# Fitting a minibinder to the helices of V-type proton ATPase subunit G

The surface covered by the binder is a long helical stretch of V-type proton ATPase subunit G from Sauria, where hydrophobic side chains alternate with polar and charged ones. A 92-residue, three-helix minibinder lies along it. Every structure and outcome here is a model's prediction, untested by experiment.

Target sequence: MTSQSQGIQQLLQAEKRAKDKLEEAKKRKGKRLKQAKEEAIAEIDHYRLQREKDFRWKHSKIMGSHDNLSTKIDEETAAKIQSLTNNFHKNRENVLGNLLGKVYDINPDIHPNYTYTI

Starting binder: MDEELERMADRIAKLMAQLQRAKSRREQRRVLRELLAALDEALEYLDALADDDDDDEDEIEAAKAFFEQFKTGFEEIAEQLEEAERRRRHHH

Predicted structure:
């Protein structure tokens, strides 16, 4: 039995433990950033929902009609789909281009928001 | 590697266009379900990429945040469509 061999094994074990702790710290940092973003999105959504409930309650008390609510949902849904779609097209090349190692700083000459449906 | 992410983004864009053209609530729900699954697939790909490549961590996190905002937005739309359908069918 060599005590030098046991000392080298203890150093290798300590190095492994330090590497494992560093990797855990990186994962915890990534989880905290993701959680903070999700909490911010949820807080904005909760605020929007509360405002819509208050507006709908006041209108229901005065007007007492549910037919306009169904039509309003369809209009809001279509507008939200359009907004998300436009946002996706507008920003996908910058975000994915940075990841792919390409910088896309110049907008095309063609207006992406200008569409004619024939 | 990164070609796959472009293919996922193209699929998502096609599903968004299908959602805009959907003429029935059944088609809207089907396309939304496929769209949310495609967004989840892109997020899973980026999670796997982040575990293997520490050098691009900031760019990967930005891409994850990009896809996550659309997942949240289309989840809200799916809930709005289910609420509207329950009110029309009087399911309480």

Each trial makes substitutions in the working design, the best binder so far, and is compared with it.

## Trial 1

What happens when the binder's Ala65 goes to Asp and Phe67 to Leu? The modelled interface is essentially unchanged, and neither substitution is kept. On helix 3, Asp65 gains a salt bridge to the target's Lys37, while the smaller Leu67 only grazes the target's Phe88 and no longer reaches Leu96. Gain and loss may cancel.

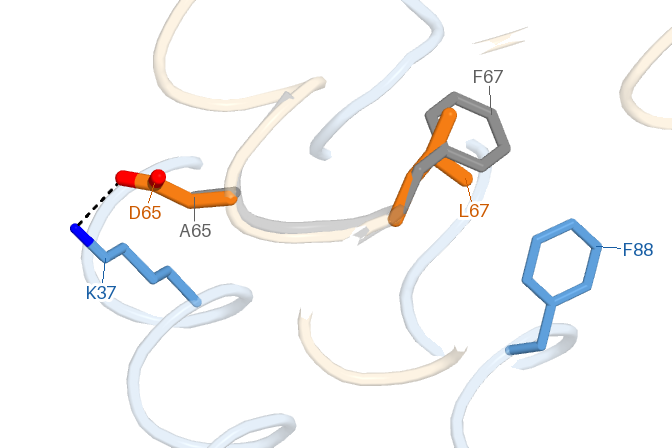
Phe67 to Leu and Ala65 to Asp near the target's Lys37 and Phe88, with old side chains gray, new ones orange and target residues blue. These views use one predicted model apiece and draw its polar contacts as dashes; the discussion ignores those that don't recur across predictions.

## Trial 2

How about Gln80 to Met, further along helix 3? The modelled interface improves, and Met80 enters the working design. Glutamine hardly reached the target's Thr77, whereas methionine rests against the target's Glu76. A flexible nonpolar side chain probably suits the carbon stem of that glutamate.

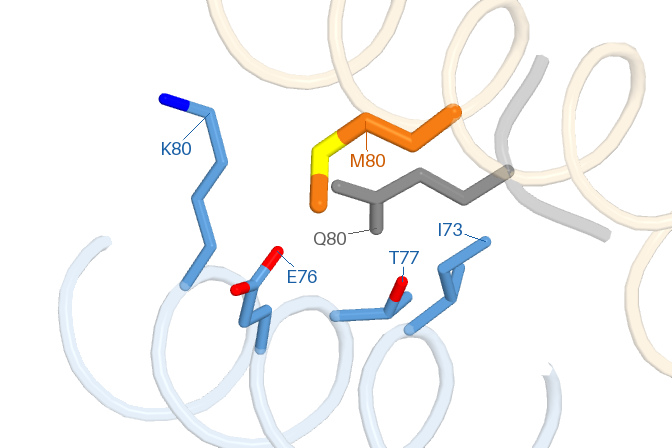
Gln80 to Met, with the target's Ile73, Glu76, Thr77 and Lys80.

## Trial 3

What follows from Glu6 to Met with Phe66 to Leu? The pair is computed to be unfavorable and is dropped. The binder can no longer be placed with confidence. Previously, Glu6 on helix 1 formed a salt bridge with the target's Arg92, and Phe66 nestled among its Phe88, Asn91, Arg92 and Val95. Losing either the charge or the broad ring could be responsible.

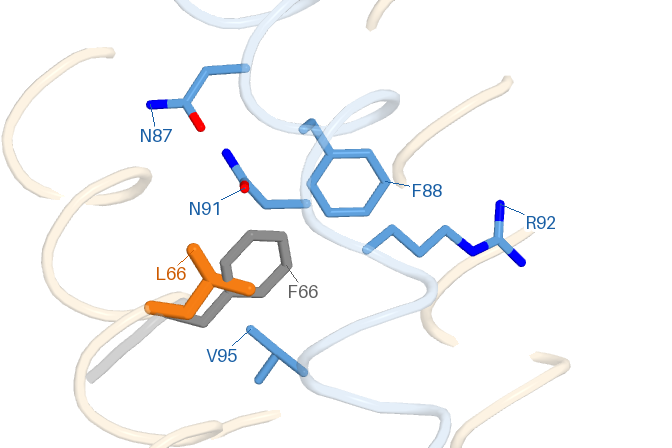
Phe66 to Leu, overlaid on the earlier pose beside the target's Asn87, Phe88, Asn91, Arg92 and Val95.

## Trial 4

What do Ala13 to Val, Leu19 to Ile and Phe67 to Met do together? The modelled interface holds level, so the working design stands. Val13 keeps the target's Phe88 and adds His89, Ile19 still meets its Ile81, and Met67 preserves the contacts with its Phe88 and Leu96. These nonpolar exchanges seem to do much the same job.

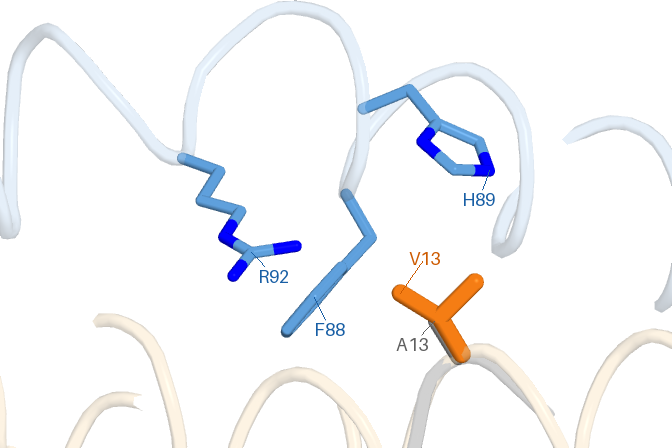
Ala13 to Val, with the target's Phe88, His89 and Arg92.

## Trial 5

What comes of Met16 to Val on helix 1? The modelled interface deteriorates, leaving no reliable placement for the binder, and Met16 stays. Methionine spanned the target's Thr85 and Phe88. Valine is probably too short for that, and its branching is less comfortable in a helix.

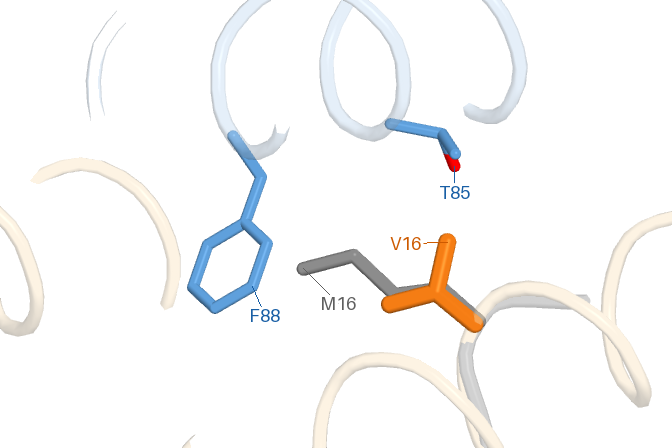
Met16 to Val, overlaid on the earlier pose beside the target's Thr85 and Phe88.

## Trial 6

What if Ala13 goes to Gly, Phe70 to His and Gly73 to Ala? The computed effect is about neutral, and none is retained. Gly13 largely withdraws from the target's Phe88, while Ala73 gains packing on its Leu84. Histidine keeps a ring at position 70, against the target's Leu84 and Phe88, and hydrogen-bonds to Asn87 and the Leu84 backbone, perhaps offsetting its greater polarity.

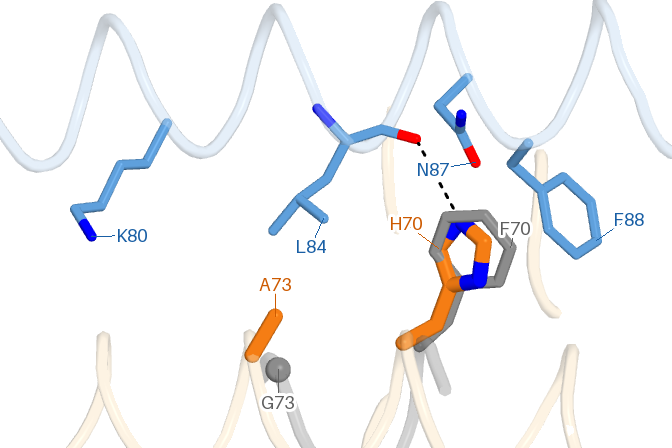
Phe70 to His and Gly73 to Ala, with the target's Lys80, Leu84, Asn87 and Phe88.

## Trial 7

How does the binder fare with Ser24 to Thr, Asp56 to Gln and Arg88 to Ala? The set is computed to be favorable, and all three carry forward. In the loop before helix 3, position 56 trades a salt bridge with the target's Lys102 for packing on Leu99 and a hydrogen bond to its backbone. Thr24 makes no lasting contact, and Ala88 just brushes the target's Ser70. Gln56 is a plausible contributor, but its effect is not isolated.

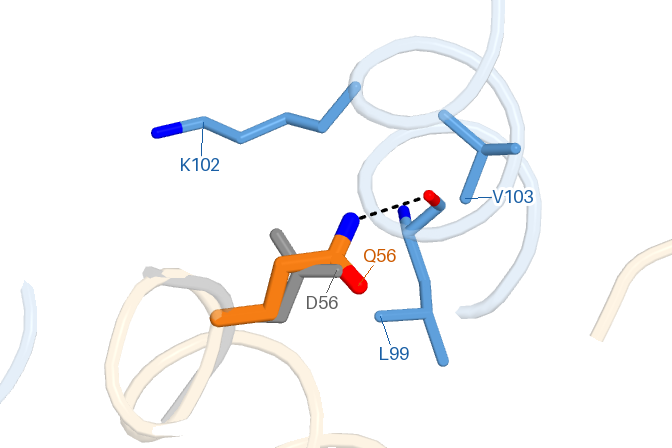
Asp56 to Gln, with the target's Leu99, Lys102 and Val103.

## Trial 8

And Arg25 to Val with Gln69 to Leu? The modelled interface deteriorates, so both are discarded. On helix 2, Arg25 had a salt bridge to the target's Asp74 and a hydrogen bond to its Ser70, neither of which valine can supply. Leu69 gains packing on the target's Ile41 and Ile44, apparently too little to compensate. The binder's Glu6 also loses its bridge to the target's Arg92.

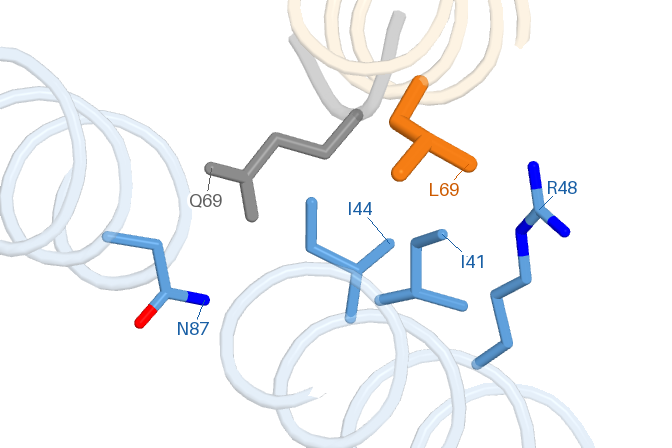
Gln69 to Leu, with the target's Ile41, Ile44, Arg48 and Asn87.

## Trial 9

What results from Leu19 to Ala, Glu59 to Asp and Ala63 to Phe? The combination is computed to be unfavorable and is set aside. Ala19 still meets the target's Ile81. The shortened Asp59 keeps a salt bridge to the target's Lys102 but loses packing on Asn98 and Leu99. Phe63 reaches the target's Val95 and Leu99, yet the binder's Gln56 and Ile60 let go of Leu99, suggesting that the ring crowds its neighbours.

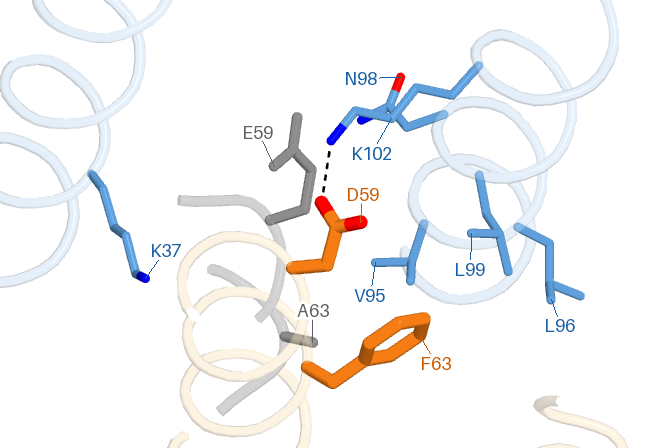
Glu59 to Asp and Ala63 to Phe, with the target's Lys37, Val95, Leu96, Asn98, Leu99 and Lys102.

## Trial 10

Where do Asp2 to Val, Phe70 to Tyr and Ala84 to Met lead? The modelled interface deteriorates, and the working design stays put. Val2 settles on the target's Leu100, Tyr70 adds hydrogen bonds at its Asn87 and Phe88, and Met84 trades a backbone hydrogen bond to its Ser70 for packing. Elsewhere, contacts with the target's Leu99 and Thr77 are lost. The contacts point to no clear cause.

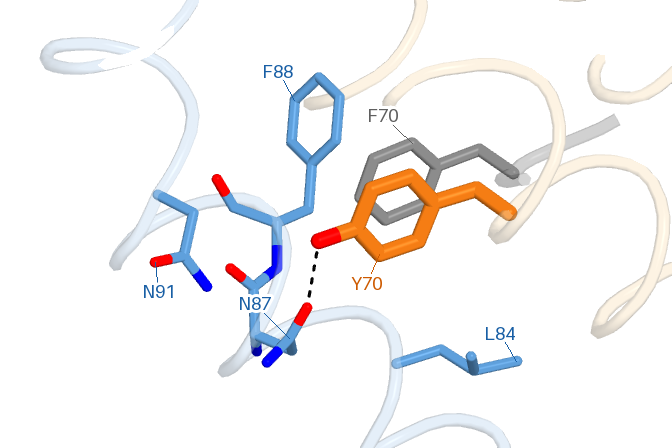
Phe70 to Tyr, with the target's Leu84, Asn87, Phe88 and Asn91.

## Trial 11

What about Phe70 to Thr with Glu83 to Ser? These are computed to be unfavorable and are not kept. Phe70 covered the target's Leu84, Asn87 and Phe88, but threonine scarcely reaches Phe88. Ser83 gives up packing on the target's His59 and Ile73, and the binder shifts. Both shorter side chains likely leave gaps.

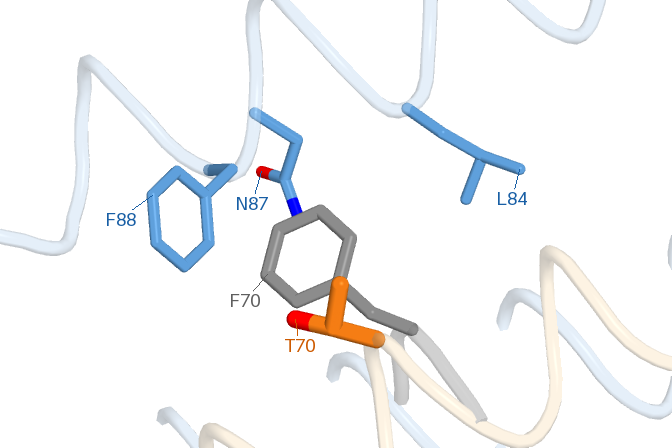
Phe70 to Thr, with the target's Leu84, Asn87 and Phe88.

## Trial 12

What is the effect of Ala13 to Glu, Asp58 to Leu and Met80 to Phe? The modelled interface comes out about even, and the working design remains. Glu13 gains a hydrogen bond to the target's His89 and a salt bridge to its Arg92. With the binder repositioned, Leu58 meets a patch including the target's Leu22 and Ile41, while position 80 leaves the target's Phe55, Glu76 and Thr77 for Ile62, Met63 and Ile73. New contacts need not mean a better fit.

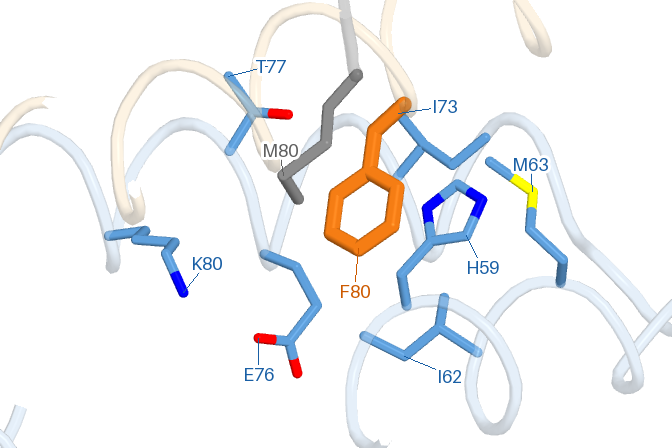
Met80 to Phe, with the target's His59, Ile62, Met63, Ile73, Glu76, Thr77 and Lys80.

## Trial 13

What does Glu41 to Asp do on helix 2? The modelled interface is much the same, and the substitution is not adopted. Neither acid makes lasting contact with the target, which probably explains the indifference.

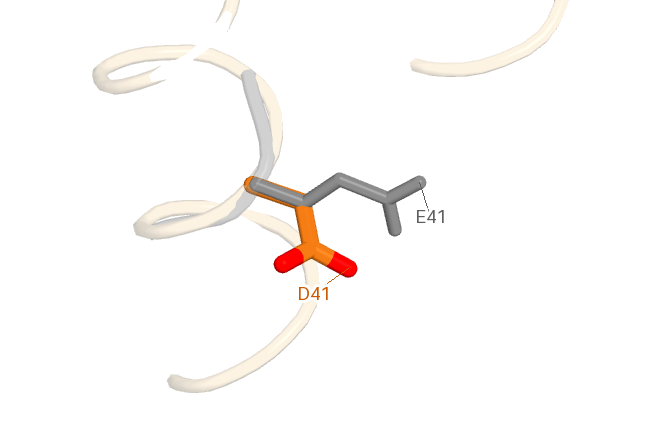
Glu41 to Asp, with no target residue close enough to draw.

## Trial 14

How do Leu19 to Val and Gln28 to Lys turn out? The modelled interface improves, and both join the working design. Val19 stays on the target's Ile81, and Lys28 leans against it where glutamine only skimmed it. The binder's Gln20 also reaches this isoleucine, although Glu6 loses its bridge to the target's Arg92. Closer packing around Ile81 may explain the pair's gain.

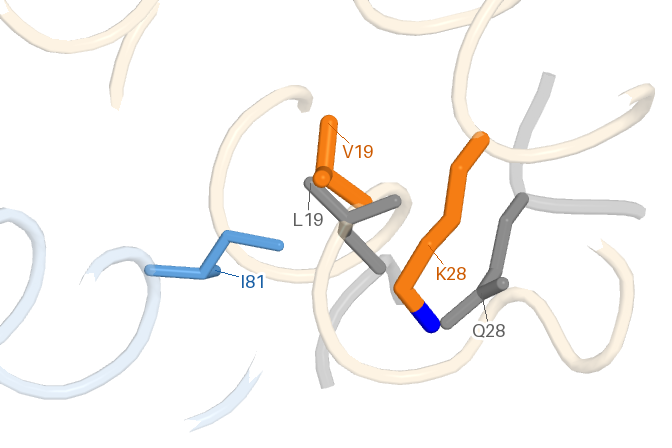
Leu19 to Val and Gln28 to Lys, with the target's Ile81.

## Trial 15

What happens with Glu6 to Gln and Phe67 to Lys? The modelled interface deteriorates sharply, and both are rejected. Position 6 leaves the target's Leu100, and Lys67 abandons its Phe88 and Leu96. Since leucine and methionine were tolerated at 67 in other combinations, a charge facing this hydrophobic patch is the likely problem, though Gln6 may contribute.

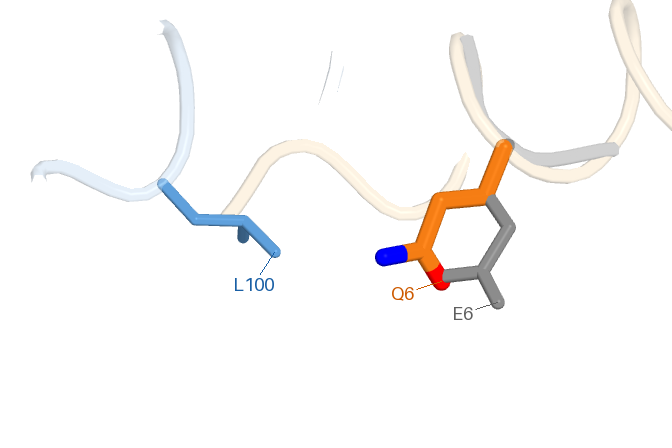
Glu6 to Gln, with the target's Leu100.

## Trial 16

What do Met1 to Ser and Ile77 to Val bring? The pair is computed to be favorable and is kept. At the binder's N terminus, Ser1 loses a faint contact with the target's Gly101. Val77 retains the target's Lys80 and Ile81 but releases Thr77. Elsewhere, the binder's Glu6 regains the target's Arg92, while Lys28 slips off Ile81. These contacts do not clearly explain the gain.

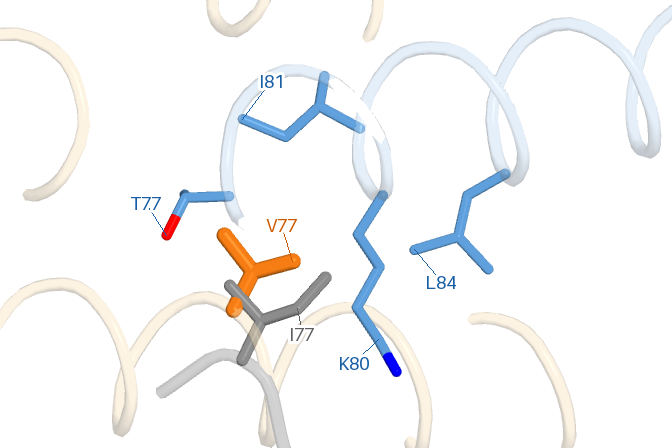
Ile77 to Val, with the target's Thr77, Lys80, Ile81 and Leu84.

## What this target wants

The best design comes from trial 16, with a confidently modelled interface greatly improved over the start. It carries Met1 to Ser, Leu19 to Val, Ser24 to Thr, Gln28 to Lys, Asp56 to Gln, Ile77 to Val, Gln80 to Met and Arg88 to Ala.

Final binder: SDEELERMADRIAKLMAQVQRAKTRREKRRVLRELLAALDEALEYLDALADDDDDQEDEIEAAKAFFEQFKTGFEEVAEMLEEAERRARHHH

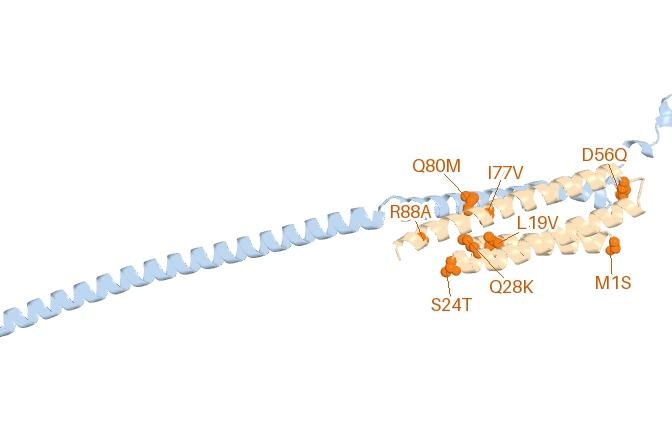
The final complex, with the target pale blue, the binder pale orange and side chains that differ from the start as orange spheres.

The predictions favor a hydrophobic cluster around the target's Phe88: a long methionine at binder position 16, phenylalanines at 66 and 70, and a sizeable nonpolar residue at 67. Beside it, they favor compact valines at 19 and 77 against the target's Ile81, and Met80 against its Glu76 and Thr77. The binder's Gln56, Glu59 and Ile60 cover the target's Leu99.

Complementary charges flank this core, pairing the binder's Glu6 and Asp10 with the target's Arg92, Arg25 with its Asp74, and Glu76 with its Lys80. Binder position 13 appears permissive.

The predictions argue most directly against shortening Met16. Less certainly, because those substitutions came in groups, they discourage shrinking Phe66 or Phe70, placing a charge at 67, adding bulk at 63 or removing Arg25.